Side-chain swaps in a minibinder against a Spiribacter halobius exonuclease domain

The target is an exonuclease domain-containing protein from Spiribacter halobius, and the sequence used may be just one domain of it. The site spans several helices and neighbouring loops and strands, with both nonpolar and acidic side chains. The binder is a helical protein of 70 residues.

Target sequence: MTEHPAPLPCFIDVEASGIAPDSYPVEVAWSKPDGSVTDCLIAPVDYWTHWDANAEAIHGIPRELAVREGESVERVTLRLNAALGQVGVAYSDASALDGWWLDVLFEAAGLLPEFRVAPAIEVFPDTTLAALEGYKEAAYQRIGGQRHRAETDVRALLEAYRLASQGAGQR

Starting binder: MTKEEKREAVKRLEKKLKEQAEGLSEKEREAFISEAEKLIEAKDKYSDEPEEVSNEFFDVFKNELEKLKQ

Here is the predicted structure of the unmutated complex.
């Protein structure tokens, strides 16, 4: 029996200047129900001045790269609402912090988010947190790329979701 | 950011964490606890002499973690 593919959950991941009250997002990636992934660097607004070298060591994004190559907060937030607003929810494996940094982003743009951020475990069928970590590790092994970059982390969540769902027999 | 603006950011973070915690399933609670523990570990690695407000920011996660463990 052939099953039609169901739409995929929308995943989201944020990389930030660090973990601090005045931290801000520098990269965001998200996926759409068809599994396509988008990644944006975000050009900091003038009053975003926090920078933690340890966070940079983890995600590999120098601040000057975000300044030079990033999209404006206005453009990124419009793209996020266009991609995620109809679905209304995006899933993250660090939902509290990613939600916080998205709030910072939308406030800077003067726009309201049209979606909420929720814990990724919600969409994994009958999966413990330990099992999710196992699926994520397997996903990273399969997809490659640089961990702790937003695009790679979103692709890992998509692949983890596919791995967790394979008990239904589709290859 | 001024000290007052940083304190306001800490209050908004606390509000957001409380709102998320109110509706958590058991699996979501486990994920939230793991997120908070990772944050606390990151602070220990990165902070030799943190600002007072930065300490308050991390304390929000510690407090929410302790509530969820009860």

Every structure and binding outcome here is computed, and none is measured in an experiment. Each step makes one or more swaps in the baseline, the best design so far, and is compared with it. The first baseline is the starting binder, which cannot be placed reliably on the target, so its residues have no contacts to assign.

Step 1 makes K6W and L13I in the binder's first helix and A31M in its second, adding nonpolar bulk at two positions and branching near the backbone at the other. Predicted binding is reduced. The placement stays uncertain, and no swap can be singled out.

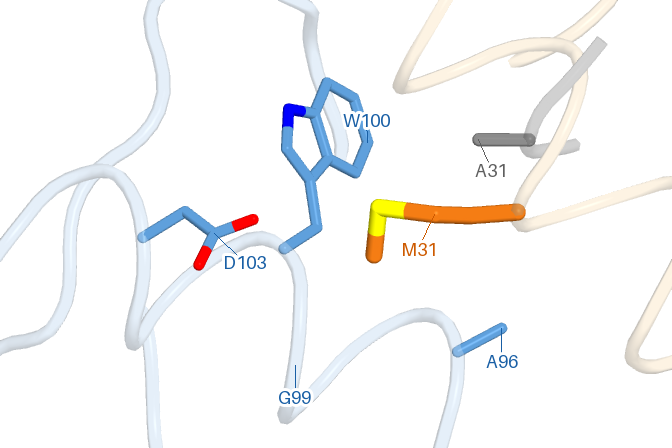
A31M near target Ala96, Gly99, Trp100 and Asp103, with the old binder overlaid on the new pose; in close-ups the old side chain is gray, the new one orange and the target's residues blue. Only one of the repeated predictions is pictured each time, with dashes for its possible hydrogen bonds; a bond that most other predictions lack is treated as absent in the text.

Step 2 combines L17N and Q20L in the first helix with E28Q in the second, shifting a leucine along the helix and removing a negative charge. Predicted binding is essentially unchanged. There is still no dependable pose, and the baseline stays.

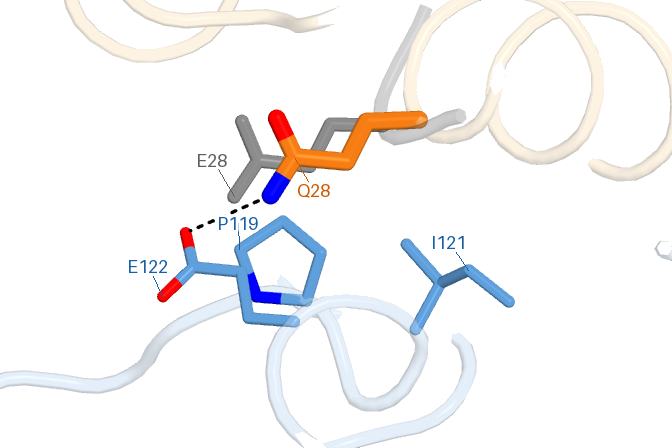
E28Q with target Pro119, Ile121 and Glu122.

Step 3 tries M1N at the N-terminus, Q20M in the first helix, and K27H and L39Y in the second. Together they reduce predicted binding, with no trustworthy contacts to say why.

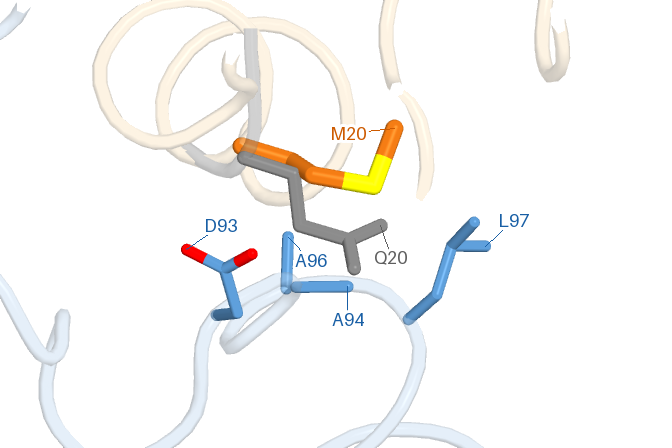
Q20M near target Asp93, Ala94, Ala96 and Leu97, with the old binder overlaid on the new pose.

Step 4 makes K6M in the first helix, plus E35R and L39P in the second. The result is reduced predicted binding, and the pose remains unsettled. Proline lacks the backbone NH that a helix uses for hydrogen bonding, so it is a plausible culprit, though it is not tested alone.

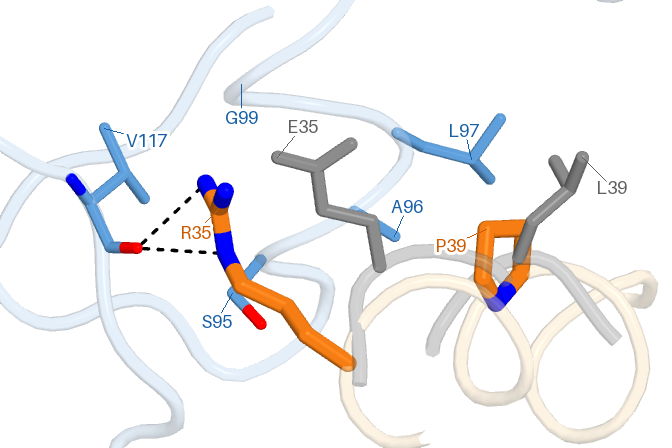
E35R and L39P near target Ser95, Ala96, Leu97, Gly99 and Val117, with the old binder overlaid on the new pose.

Step 5 is a single swap, R12W, trading a positive charge on the first helix for a large aromatic ring. Predicted binding is reduced. The added nonpolar surface does not give the binder a definite position.

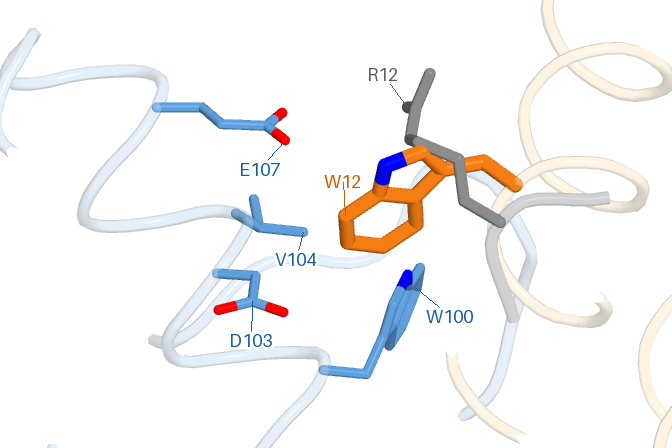
R12W with target Trp100, Asp103, Val104 and Glu107.

Step 6 makes F57L in the third helix, keeping the position nonpolar but removing its ring. This reduces predicted binding. The broader phenylalanine may fill space that leucine cannot, but the pose is too uncertain to show it.

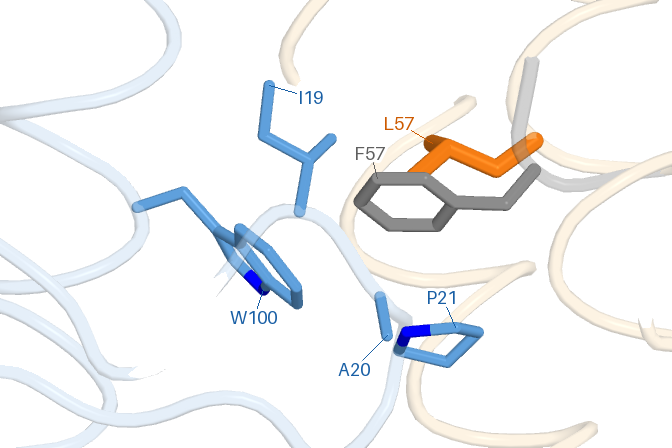
F57L with target Ile19, Ala20, Pro21 and Trp100.

Step 7 joins M1Y at the N-terminus to F57V and F61W, which shrink one third-helix side chain and enlarge another a turn away. Predicted binding is reduced, again without a firm placement. The loss of the ring at 57 echoes step 6, although the other swaps could contribute.

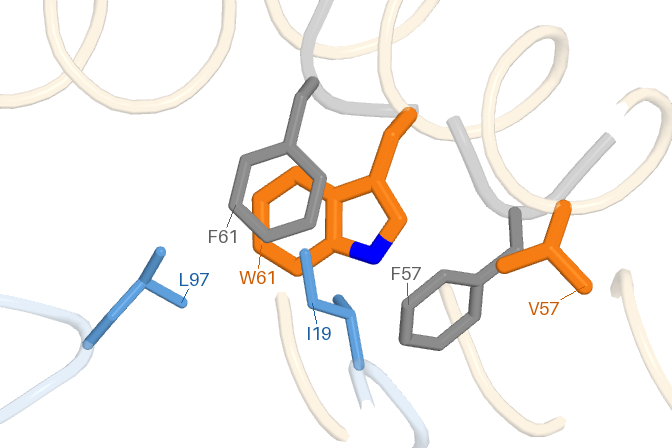
F61W and F57V near target Ile19 and Leu97, with the old binder overlaid on the new pose.

Step 8, L17A, trims a first-helix leucine to a methyl group. Predicted binding comes out reduced. Lost nonpolar packing, within the binder or against the target, is a possible reason that the unresolved pose cannot confirm.

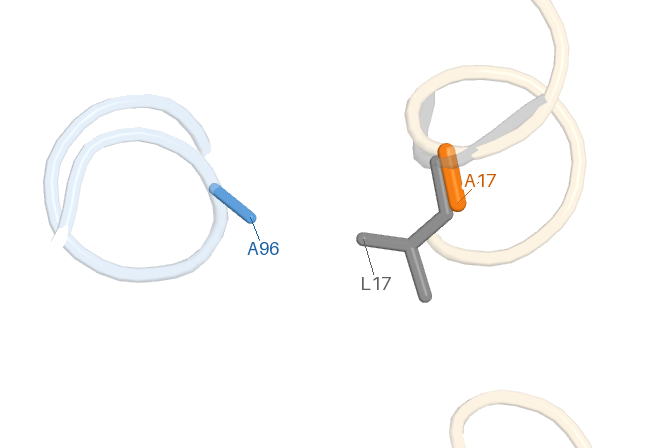
L17A with target Ala96.

Step 9 changes all three helices, with K16M in the first, L39F in the second, and F57Y and F61L in the third. The set reduces predicted binding and yields no usable contacts. The starting sequence remains the baseline.

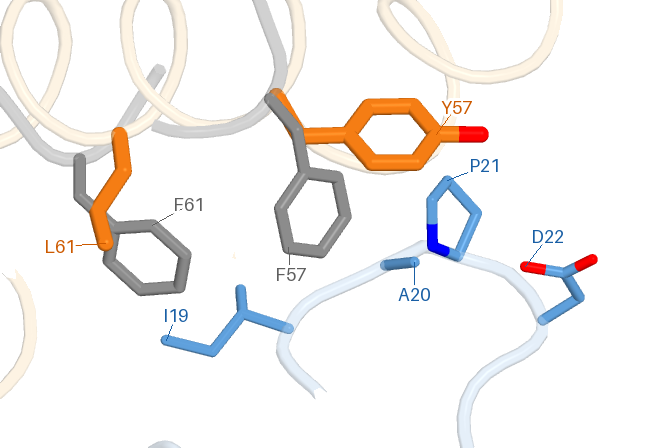
F57Y and F61L near target Ile19, Ala20, Pro21 and Asp22, with the old binder overlaid on the new pose.

Step 10 makes E28A, shortening an acidic side chain early in the second helix. Predicted binding is improved, and the binder now takes a credible pose, with its Ala28 resting against target Glu122. A glutamate here would probably crowd and repel that acid. Glutamine also removed the charge in step 2 without a gain, so small size may matter too, though its companion swaps cloud the comparison. E28A is carried forward.

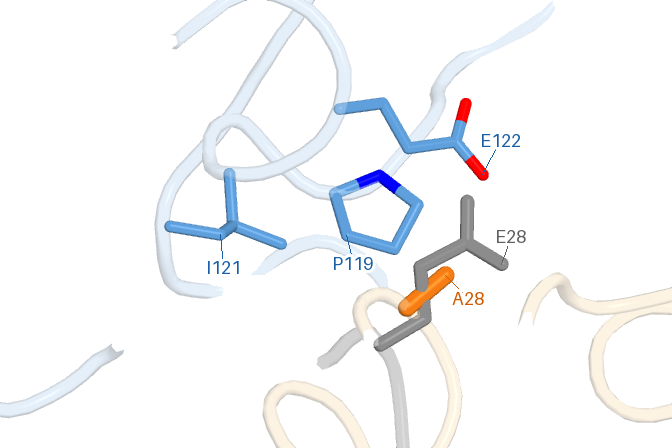
E28A with target Pro119, Ile121 and Glu122.

Step 11 makes F32R, one turn further along the second helix, where the binder's Phe32 lies against target Ala96. Predicted binding is greatly improved. Arg32 keeps that contact and adds a hydrogen bond to target Ser95. Arginine likely suits the spot because its long stem can cover a small nonpolar residue while its tip bonds to a polar neighbour.

The interface also shifts around it. Binder Lys16 goes from simply touching target Gly99 to hydrogen bonding with its backbone, binder Ala31 moves from target Ile121 to Pro119, and binder Ala9 leaves target Pro21. F32R joins the baseline.

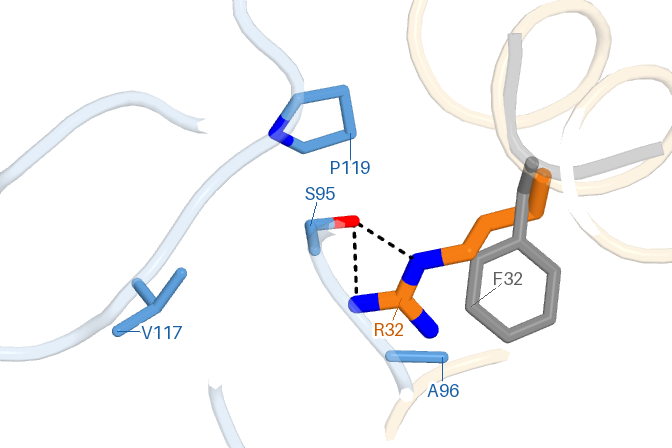
F32R with target Ser95, Ala96, Val117 and Pro119.

Step 12 makes V53S in the third helix, where the binder's Val53 leans on target Pro21. Predicted binding is about the same. Ser53 only grazes the proline, and binder Asp48 now sits close to the like-charged target Asp52. Full contact from position 53 seems dispensable, but the swap offers no gain and valine stays.

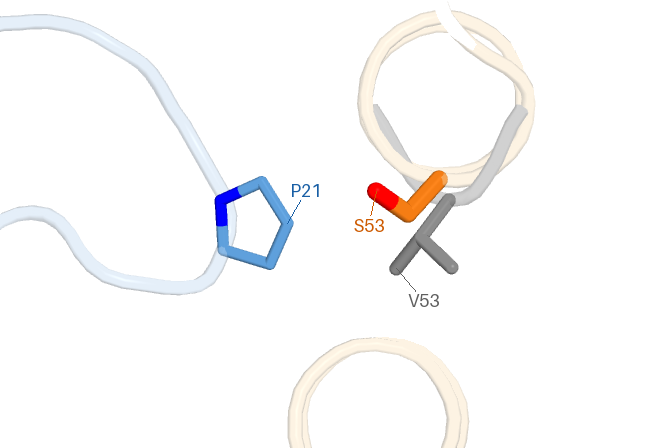
V53S with target Pro21.

Step 13 makes L13F, E49D, S54T and K67R. In the first helix, binder Leu13 touches target Trp100, and in the third, Ser54 just brushes target Pro21. Glu49, in a loop, and Lys67, late in the third helix, have no lasting target contact. The combination improves predicted binding.

Phe13 reaches both Ala96 and Trp100 of the target, and Thr54 settles against target Ala20, while Asp49 and Arg67 still make no persistent contact. The broader ring and threonine's extra methyl group plausibly give fuller nonpolar packing, but neither is isolated here. All four swaps are carried forward.

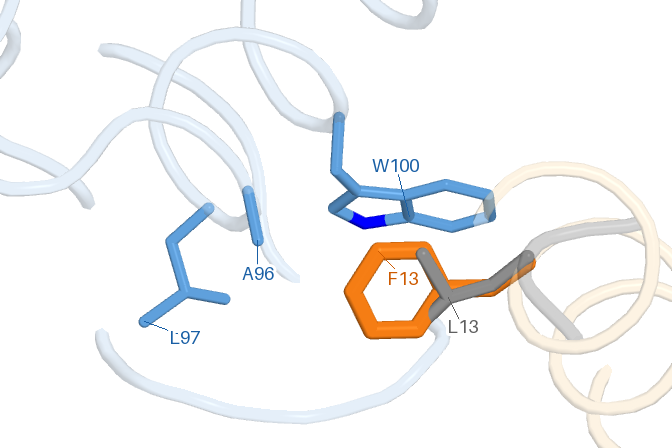
L13F with target Ala96, Leu97 and Trp100.

Step 14 makes K6Q, R32V, E35R and V53A. Binder Lys6 lies against target Pro21 and forms a salt bridge with Asp22, and binder Val53 also touches Pro21. Binder Arg32 bonds to target Ser95 and covers Ala96. Binder Glu35 sits against target Ala94 and Ser95, hydrogen bonding to the serine and to the backbone of Ser95 and Ala96. Predicted binding is sharply reduced.

Gln6 and Ala53 hardly reach Pro21, Val32 meets target Pro119 instead of its old partners, and Arg35 lies against target Asp93 and Ala94 without hydrogen bonds. Binder Phe13 slips from target Ala96 to Leu97, binder Phe57 loses Leu97, and binder Lys16 loses its bond to Gly99. A carboxylate can accept hydrogen bonds from backbone NH groups, which arginine's side chain cannot. Stripping away so many polar links probably explains the loss, though no one swap can be blamed.

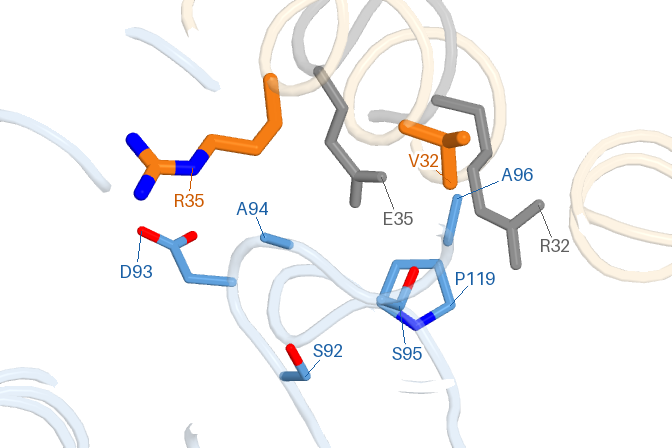
E35R and R32V with target Ser92, Asp93, Ala94, Ser95, Ala96 and Pro119.

Step 15 makes F13R, replacing the binder ring that spans target Ala96 and Trp100. Predicted binding is reduced by a large margin. Arg13 keeps Trp100, reaches target Val104 and forms a salt bridge with Glu107, but it leaves Ala96. Binder Lys16 touches target Asp103 while losing its Gly99 hydrogen bond, and binder Thr54 comes off target Ala20. The new salt bridge apparently cannot repay the lost packing and the disturbance around it. Phe13 stays.

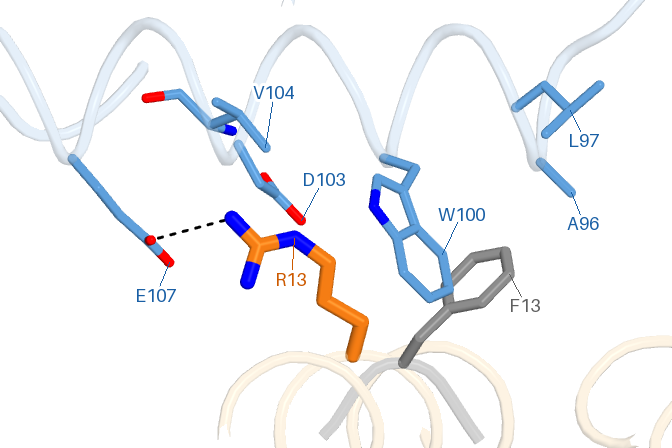
F13R with target Ala96, Leu97, Trp100, Asp103, Val104 and Glu107.

Step 16, F13Y, adds a hydroxyl to the same ring over Ala96 and Trp100. Here predicted binding is reduced. Tyr13 retains Trp100 and exchanges its packing with Ala96 for a hydrogen bond to that residue's backbone. Binder Lys16 again loses its Gly99 bond, and binder Glu35 and Tyr46 lose close packing with target Ser95 and Ile58, respectively. Making room for the hydroxyl may nudge the binder out of its fit, which suggests that this position prefers a wholly nonpolar side chain. The baseline holds.

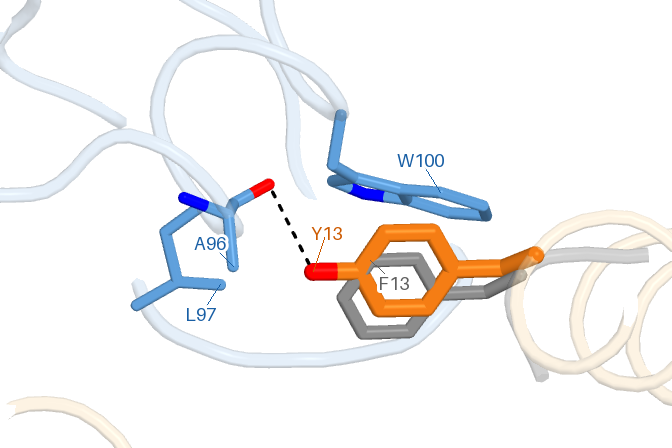
F13Y with target Ala96, Leu97 and Trp100.

Step 17 makes V10T in the first helix, with S47V and D48S in the loop between the second and third. Binder Val10 contacts target Pro21, Ser47 skims target Asp52 and Asn54, and Asp48 skims Asn54. Predicted binding is improved.

Ser48 hydrogen bonds to target Asp52 through both backbone and side chain, and lies against Asn54. Val47 has only light contact with target Ile19, Asp52 and Asn54, Thr10 loosens from Pro21, and binder Lys16 gains contact with target Asp103. Replacing an acid with a hydrogen-bond donor beside Asp52 is the likeliest reason, consistent with the close like charges seen in step 12, although D48S is not tested alone. All three swaps enter the baseline.

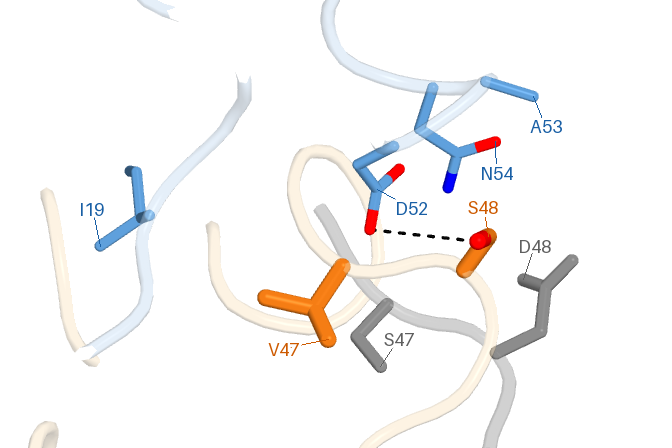
D48S and S47V with target Ile19, Asp52, Ala53 and Asn54.

Step 18 makes R32L, where the binder's Arg32 hydrogen bonds to target Ser95 and rests on both Ser95 and Ala96. The swap reduces predicted binding. Leu32 makes only glancing contact with Ser95, and binder Phe13 and Leu17 both lose Ala96. Binder Lys16 trades its Gly99 hydrogen bond for plain contact with target Gly99 and Trp100, and binder Arg12 also meets Trp100. Like phenylalanine and valine, leucine has no polar tip, which supports the inference that arginine's reach and hydrogen bond help seat the binder. Arg32 stays.

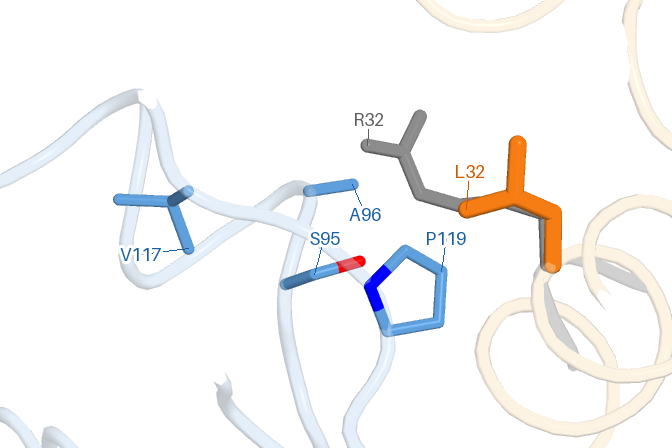
R32L with target Ser95, Ala96, Val117 and Pro119.

The best design overall is the one from step 17, carrying V10T, L13F, E28A, F32R, S47V, D48S, E49D, S54T and K67R. Its predicted binding is greatly improved over the start, and its interface is modelled with confidence.

Final binder: MTKEEKREATKRFEKKLKEQAEGLSEKAREARISEAEKLIEAKDKYVSDPEEVTNEFFDVFKNELERLKQ

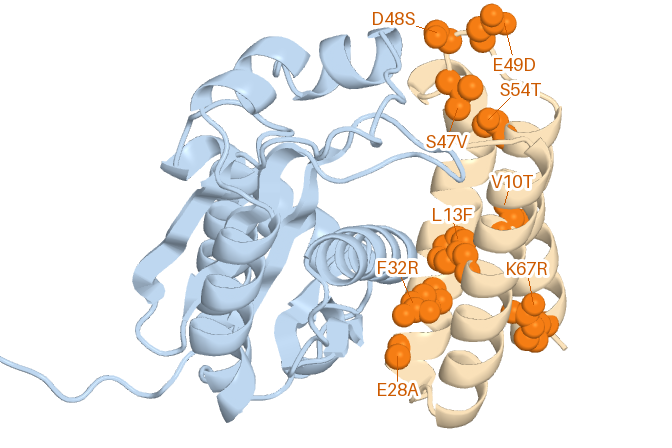
The whole final complex, with the target pale blue, the binder pale orange and the side chains that differ from the start as orange spheres.

The predictions favor a binder that pairs nonpolar packing with hydrogen bonds around the target helix holding Ser95, Ala96 and Trp100. Single swaps give the clearest guidance: arginine at binder position 32 to bond with Ser95, phenylalanine at 13 across Ala96 and Trp100, and a small, uncharged residue at 28 beside Glu122. They also favor keeping binder Leu17, which ends up against target Ala96, and Phe57, which covers target Ile19, Ala20, Pro21, Leu97 and Trp100.

Grouped swaps and the final model give softer support to Glu35 at the backbone of target Ser95 and Ala96, Ser48 beside target Asp52, Thr54 against target Ala20, and Lys6 and Lys16 opposite target Asp22 and Asp103. Binder Lys38 also pairs with target Glu133, and Tyr46 lies on target Ile19 and Ile58, but neither is varied. Position 53 tolerates serine.

The predictions argue against a purely nonpolar side chain at 32, a charged or hydroxyl-tipped one at 13, smaller side chains at 17 and 57, and acids facing the target's Glu122 or, less certainly, Asp52. They favor preserving the fit around Ala96 over adding a salt bridge or hydrogen bond that disturbs it.